# Designing an antibody Fv against a DUF4259 domain-containing protein

The target is a DUF4259 domain-containing protein from Actinomycetota.

Target sequence: MSDWNPKDPEALTTRYDLADWSVDDRADVAAALADAEIAHSWDGSELLVAQDTEQVVDAILDEIEDELDNHEDGDDESGEDNITEYELDEWSEGERKQLCDMLDNLDIGYRWDGTMLLVPIGVEAIVDSCLDSIDSRGVTFVDDNN

Starting Fv, numbered sequentially along each chain: VH: QVQLQESGPGLVKPSETLSLTCTVSGFSISENAWHWVRQAPGKGLEWLGVIFVGYPLNYNTPFTSRLTISVDTSKNQFSLKLSSVTAADTAVYYCARGANSLSAHWGQGTLVTVSS VL: EIVLTQSPDFQSVTPKEKVTITCRASQSVSDWLHWYQQKPDQSPKLLIKHASELLSGIPSRFSGSGSGTDFTLTINSLEAEDAATYYCQQRYSLLRTFGQGTKLEIK

Predicted starting complex, target first:
């Protein structure tokens, strides 16, 4: 079939953003592509295919999407594969702000989802060090919230 | 006033090690992120890596097999070594302070030519 | 690796016109997308941080917008001194990446 290689920067690749789809729905996409013998790859929640298969992939995605129209959104917050989450709901707003100041000084990207800190995989050692620094100023951090 | 200045040889032979030092003045190098960026002639910016001073993680770079970033806090300097260079490594090399992007302090850049 | 793709690669523009440059990320970078300006023989200069926050001393004709994967730099009423190459950069991932650059020239 095609010699398409998604790691080749000169490869002709089409990308589909499926972040709004559930993990089960993305698995259905992967199964359908495998059944159609379409080479594909994943970059987090993005689907990568050879550009010349785009029309067939569009049809497959449209068919699966039509099936979703009759379902209530049962999104179970499966998250992105490249994200580490830190639940900081037991921290004060001041402590969370202090963490943000430290991460900003270290030039580390992050997002908040309420009191949950979201960071890319790969920065955990630095984030953990920041958390330990803030926790050592006060009482030991304990997750008793059940 | 914060200033960064790159220094090192302008000419390096293929297969040898490119070595640069960034001297920081007007600000202490502690507890910040310090970056190396390069730009080949006529090309775009390429981020090389970062070192985190004051934290257990030493540095991070996509060039894990060829590139080493180090710091000397007593001299207020951080350094880059790139091994096994080729003509593709010819570029202007910049050092930069990463903390609080608002400070946006970059060195003036130094051209390193890799030529046999 | 998060790939940033800018559009266009090059644009020749009449002074006083509005210029729009786009940057698309291969995955979400939230609002940790920054814009740099680089004039010939100069170091890059940070214009906008966090997608839309204009740095002090940058003219108000510059603006940025977007979140997630799609970002825009706008220059409203282009001036001659705005001829430069513009880069987006994501700082969400520890492995920073730049867009390939957009060169603006004045007609």
């Amino acid at each position: 079939m095609s010699d398409w290689n998604p790691k080749d920067p000169e490869a002709l690749t089409t990308r589909y953003d499926l972040a709004d789809w559930s993990v089960d729905d993305r698995a259905d996409v992967a199964a359908a592509l495998a059944d159609a013998e379409i080479a594909h790859s994943w970059d987090g929640s993005e689907l990568l295919v050879a550009q010349d298969t785009e029309q067939v992939v569009d049809a497959i995605l449209d068919e699966i999407e039509d099936e979703l129209d009759n379902h209530e959104d049962g999104d179970d917050e499966s998250g992105e594969d490249n994200i580490t989450e830190y639940e900081l709901d037991e921290w004060s707003e001041g402590e969370r702000k202090q963490l943000c100041d430290m991460l900003d000084n270290l030039d580390i990207g992050y997002r908040w989802d309420g009191t949950m800190l979201l960071v890319p995989i790969g920065v955990e050692a630095i984030v953990d060090s920041c958390l330990d620094s803030i926790d050592s100023r006060g009482v030991t951090f304990v997750d008793d919230n059940n | 006033q914060v200033q960064l200045q790159e220094s090192g040889p302008g000419l390096v032979k293929p297969s040898e090690t490119l070595s640069l030092t960034c001297t920081v003045s007007g600000f202490s190098i502690s507890e910040n992120a310090w970056h190396w960026v390069r730009q080949a002639p006529g090309k775009g910016l390429e981020w090389l890596g970062v070192i985190f001073v004051g934290y257990p993680l030493n540095y991070n770079t996509p060039f894990t097999s060829r590139l080493t970033i180090s710091v000397d806090t007593s001299k207020n300097q951080f350094s880059l070594k790139l091994s096994s260079v080729t003509a593709a490594d010819t570029a202007v090399y910049y050092c930069a302070r990463g903390a609080n992007s608002l400070s946006a302090h970059w060195g003036q850049g130094t051209l390193v030519t890799v030529s046999s | 690796e998060i790939v940033l793709t800018q559009s266009p690669d090059f644009q020749s523009v009449t002074p006083k016109e509005k210029v729009t440059i786009t940057c698309r990320a291969s995955q979400s970078v939230s609002d940790w997308l920054h814009w740099y300006q680089q004039k010939p023989d100069q170091s890059p200069k940070l214009l906008i941080k966090h997608a839309s926050e204009l740095l002090s001393g940058i003219p108000s004709r510059f603006s940025g917008s977007g979140s997630g994967t799609d970002f825009t730099l706008t220059i409203n009423s282009l001036e001659a001194e705005d001829a430069a190459t513009y880069y987006c950069q994501q700082r969400y991932s520890l492995l920073r990446t730049f867009g390939q650059g957009t060169k603006l020239e004045i007609k």

All structures and outcomes here are computed predictions, untested by experiment.

## Variant 1

Problem: In the starting design, our parent sequence, VL Tyr92 rests on target Ile83 and Pro120, VL Leu94 touches target Val123, and VL Arg96 forms a salt bridge and hydrogen bond with target Asp107. Does changing Tyr92 to Val, Leu94 to Tyr and Arg96 to Ile make predicted binding less effective?

Solution: Yes, far less, and no reliable pose emerges. Lost charge pairing and altered packing are both plausible causes.

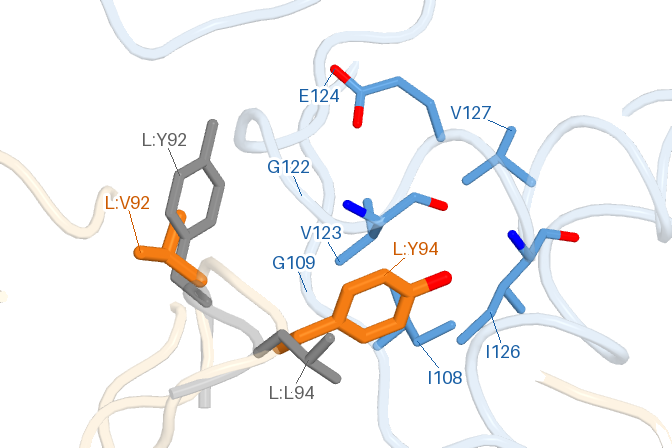
VL Tyr92 to Val and Leu94 to Tyr near target Gly109 and Val123, with old side chains gray, new ones orange and target residues blue. Only one of the repeated predictions is pictured each time, with dashes for its possible hydrogen bonds; some don't hold up in repeat predictions, and the text doesn't count them.

## Variant 2

Problem: VH Gly98 grazes target Asp107, while VL Trp32 lies against target Gly109 and Tyr110, hydrogen bonding to the latter's backbone. Is Gly98 to Pro with Trp32 to Tyr a predicted gain, loss or wash?

Solution: A loss, with the binding geometry uncertain. Proline may strain CDR-H3, or tyrosine may fit less well.

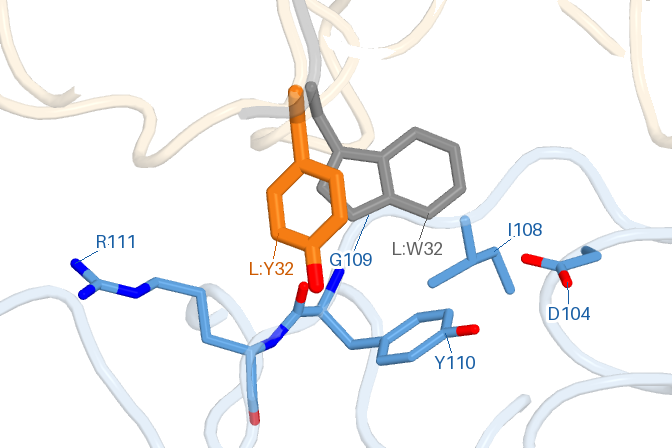
VL Trp32 to Tyr beside target Gly109 and Tyr110.

## Variant 3

Problem: VH Ala33 touches target Leu106, VH Ser101 has no stable contact, and VL Trp32 covers target Gly109 and Tyr110. If Ala33 to Pro, Ser101 to Ala and Trp32 to Phe were the only differences, would modelled binding stay the same?

Solution: No, it would fall sharply. There is no trustworthy pose to explain why, though proline could distort the CDR-H1 backbone.

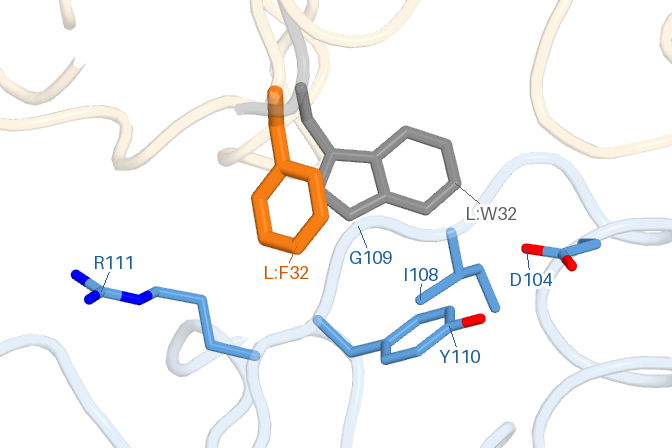
VL Trp32 to Phe beside target Ile108, Gly109 and Tyr110.

## Variant 4

Problem: VH Tyr55 sits against target Met102, Leu106 and Cys130, and VH Asn100 bonds backbone to backbone with target Asp104. What does changing Tyr55 to Phe and Asn100 to Arg, along with VL Trp32 to Phe, do to predicted affinity?

Solution: It reduces it greatly, and the new contacts are unresolved. Arginine's bulk or the polar groups lost from the two rings might contribute.

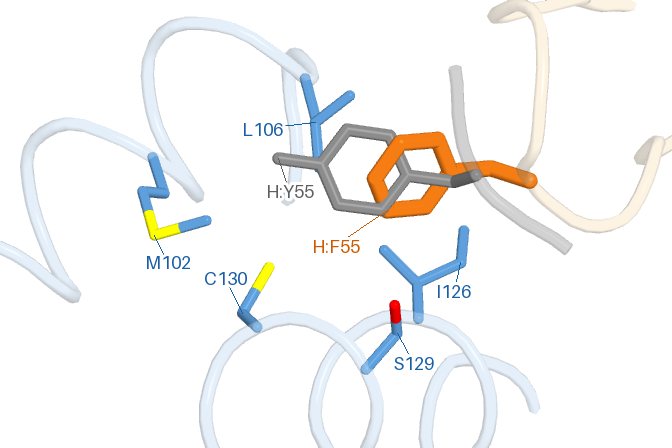
VH Tyr55 to Phe near target Met102, Leu106 and Cys130.

## Variant 5

Problem: Does changing VH Tyr55 to Gly, at that same hydrophobic patch, and the noncontacting VH Ser101 to Gly enhance predicted binding?

Solution: No, it weakens it severely, leaving no dependable pose. Removing the ring probably uncovers the patch, and both glycines may loosen their loops.

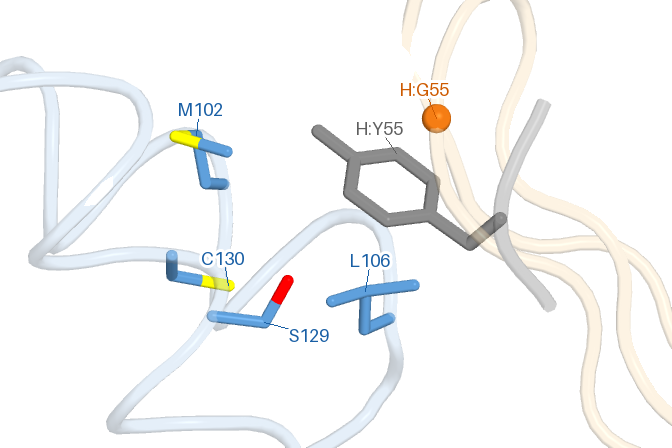
VH Tyr55 to Gly near target Met102, Leu106, Ser129 and Cys130.

## Variant 6

Problem: VH Leu57 contacts target Ile126, VH Gly98 skims target Asp107, and VL Leu94 meets target Val123. Is changing Leu57 to Lys, Gly98 to Arg and Leu94 to Gln expected to make binding less effective?

Solution: Yes, much less, and the Fv cannot be placed with confidence. Polar replacements likely suit these greasy partners poorly, and arginine may crowd the space beside the former glycine.

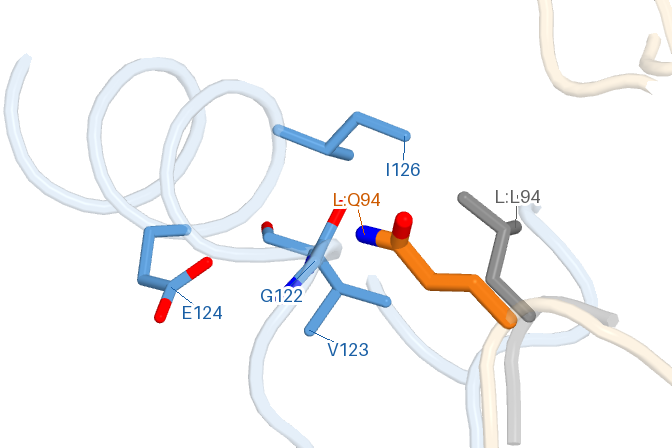
VL Leu94 to Gln near target Gly122, Val123 and Ile126.

## Variant 7

Problem: VH Tyr55 and Leu57 cover the patch around target Leu106 and Ile126, and VL Trp32 meets target Tyr110. Do Tyr55 to Phe, Leu57 to Pro and Trp32 to Tyr add up to a computed gain, loss or wash?

Solution: A large loss, without a clear pose. Proline may bend CDR-H2 away from the patch, but its effect is not isolated.

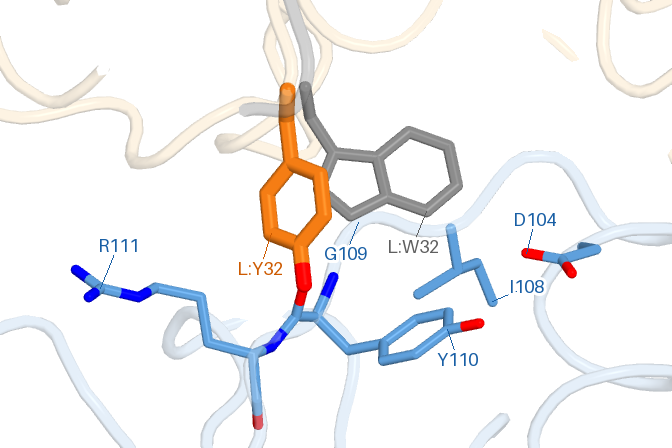
VL Trp32 to Tyr near target Gly109, Tyr110 and Arg111.

## Variant 8

Problem: VH Pro56 rests on target Ser129. If Pro56 to Trp were the only difference from the parent sequence, would predicted binding remain the same?

Solution: No, it would decrease. The new contacts are uncertain, but tryptophan may be too large here, or the loop may rely on proline's rigidity.

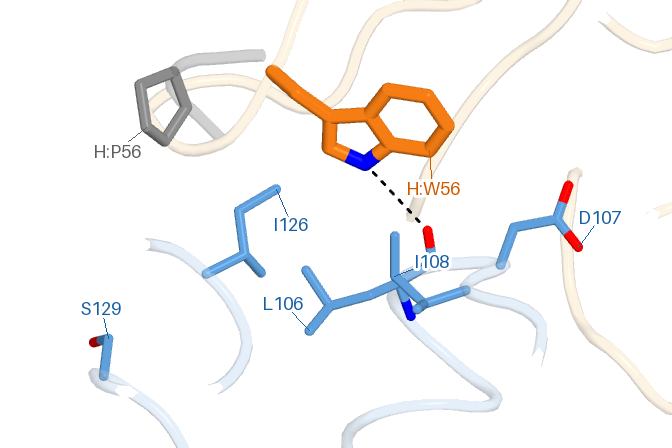
VH Pro56 to Trp near target Ile126 and Ser129.

## Variant 9

Problem: VH His35 hydrogen bonds to target Asp107. What does His35 to Lys do to modelled affinity?

Solution: It lowers it, and no convincing pose results. Although lysine offers a complementary charge, its long, flexible chain probably cannot reproduce histidine's bonding geometry.

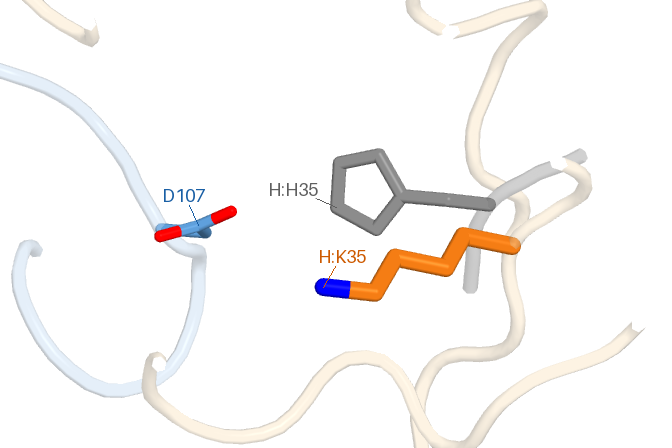
VH His35 to Lys beside target Asp107.

## Variant 10

Problem: VL Ser28 has no lasting target contact, while VL Arg91 forms a salt bridge with target Asp107. Does changing Ser28 to Pro and Arg91 to Gly enhance predicted binding?

Solution: No, it reduces it greatly, with no reliable pose, so the starting design remains the parent sequence. Proline may disturb CDR-L1, or the salt bridge may matter in this setting.

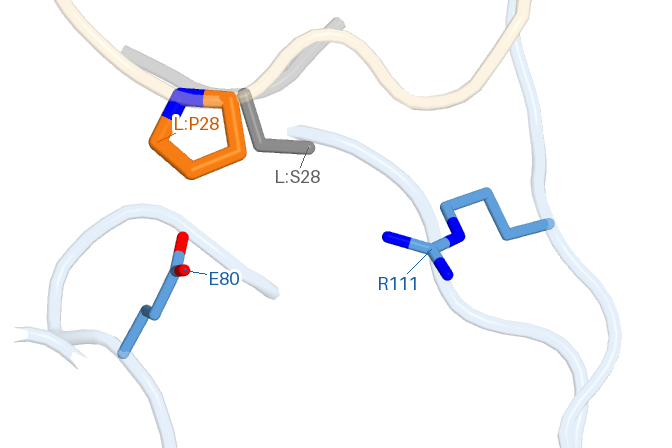
VL Ser28 to Pro near target Glu80 and Arg111.

## Variant 11

Problem: VL Tyr92 lies on target Ile83 and Pro120. Does Tyr92 to Trp render predicted binding less effective?

Solution: No, more effective, and this becomes the parent sequence. Tryptophan keeps both contacts and reaches target Gly109, Tyr110, Arg111 and Val119, so its broader ring probably fills this surface better. The pose shifts, bringing VH Phe52 and VL Trp32 against target Ile108, while VL Ser30 loses its hydrogen bond to target Arg111.

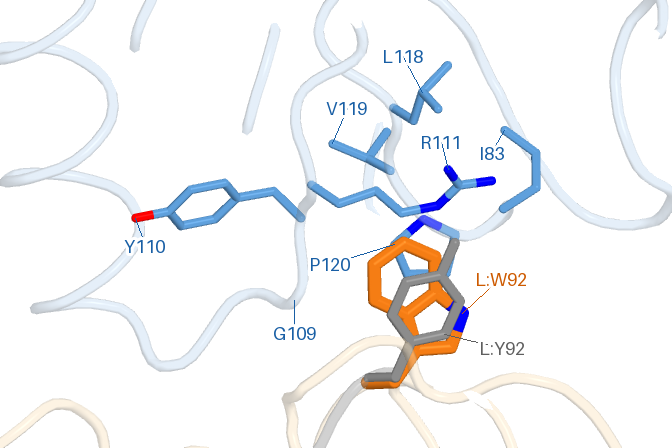
VL Tyr92 to Trp among target Ile83, Tyr110, Val119 and Pro120.

## Variant 12

Problem: VL Ala51, in CDR-L2, makes no consistent target contact. Is Ala51 to Arg a predicted gain, loss or wash?

Solution: A wash, so the change is not kept. Arginine finds no steady partner either, which likely explains the similar result, although a shifted pose brings VH Pro56 against target Ala125.

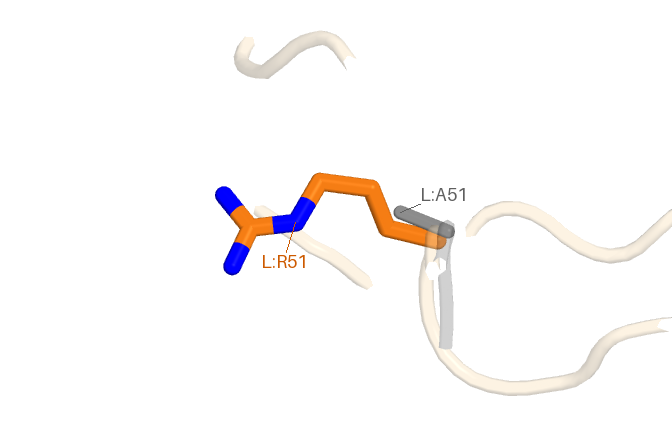
VL Ala51 to Arg, with no target residue near enough to draw.

## Variant 13

Problem: VH Glu31 brushes target Leu106, and VL Arg91 pairs with target Asp107. If Glu31 to Asp and Arg91 to Gly were the only differences from the parent sequence, would computed binding stay the same?

Solution: No, it would increase, and both changes carry forward. VH Asp31 only grazes target Asn105 and Leu106, as VL Gly91 does target Asp107 and Gly109. The pose moves, and VH Ser101 gains a backbone hydrogen bond to target Asp107, perhaps offsetting the lost salt bridge. Variant 10 shares this glycine, so its loss may reflect the accompanying proline or the different parent sequence.

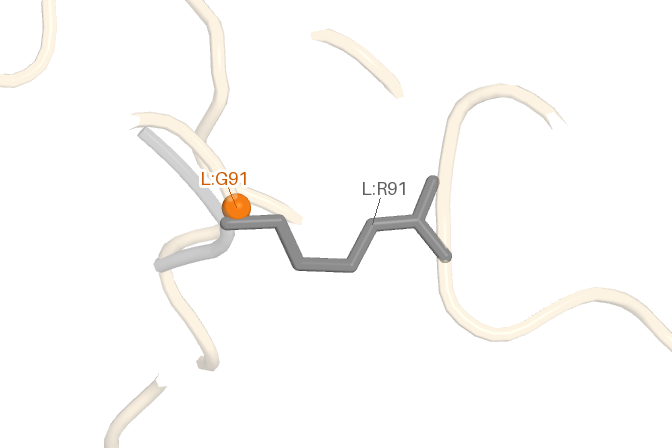
VL Arg91 to Gly, with no target residue close enough to show.

## Variant 14

Problem: VH Asn58 has no steady target partner, and VH Leu102 lightly touches target Asp107. VL Trp32 covers target Ile108, Gly109 and Tyr110, bonding to the Tyr110 backbone. What do Asn58 to Thr, Leu102 to Asp and Trp32 to Phe do to predicted affinity?

Solution: They raise it, and all are kept. VL Phe32 still covers target Gly109 and Tyr110, without the hydrogen bond, while VH Thr58 and Asp102 make no stable contact.

As the pose shifts, VH Phe52 gains contact with target Leu106, and VH Asn100 trades its bond to target Asp104 for hydrogen bonds to Asp107. VH Ser101 loses its bond to that aspartate, and VH Pro56 leaves target Ser129. The benefit may come from this rearrangement, but no single change can be credited, and VL Phe32 also appears in losing variants 3 and 4.

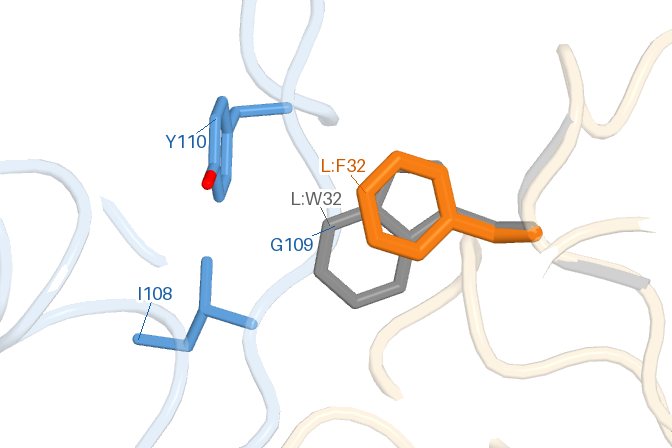
VL Trp32 to Phe against target Ile108, Gly109 and Tyr110.

## What the target wants from a binder

Variant 14 is the best design overall, with far better predicted binding than the start and a moderately confident interface. It carries Glu31 to Asp, Asn58 to Thr and Leu102 to Asp in VH, and Trp32 to Phe, Arg91 to Gly and Tyr92 to Trp in VL.

Final sequence: VH: QVQLQESGPGLVKPSETLSLTCTVSGFSISDNAWHWVRQAPGKGLEWLGVIFVGYPLTYNTPFTSRLTISVDTSKNQFSLKLSSVTAADTAVYYCARGANSDSAHWGQGTLVTVSS VL: EIVLTQSPDFQSVTPKEKVTITCRASQSVSDFLHWYQQKPDQSPKLLIKHASELLSGIPSRFSGSGSGTDFTLTINSLEAEDAATYYCQQGWSLLRTFGQGTKLEIK

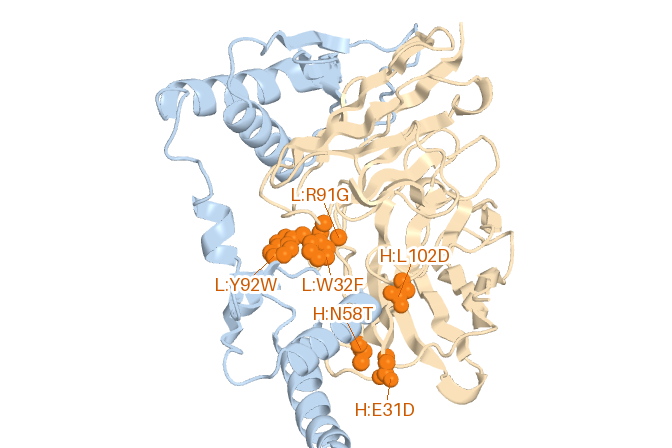
The final complex, with the target pale blue, the binder pale orange and side chains that differ from the start as orange spheres.

The predictions favor well-placed polar partners around target Asp107: VH His35, VH Asn100 and VL Arg96. Geometry seems to matter more than total positive charge, since lysine at VH 35 loses ground and the best design does without VL Arg91. Nearby, VH Arg97 and the backbone of VH Ala33 hydrogen bond to target Asn105.

Around this polar center, they favor aromatic and hydrophobic side chains. Tryptophan at VL 92, over target Ile83 and Pro120, is the only change shown to help by itself. VH Phe52 and Tyr55 cover target Leu106 and Ile126, VL Leu94 meets target Val123, and an aromatic ring at VL 32 lies on target Gly109 and Tyr110.

The predictions disfavor bulky tryptophan in place of VH Pro56. Less certainly, because these changes come in combinations, they also argue against adding prolines to the binding loops, stripping the ring from VH 55, replacing VL Arg96 with a hydrophobic residue, or making VH 57 and VL 94 polar.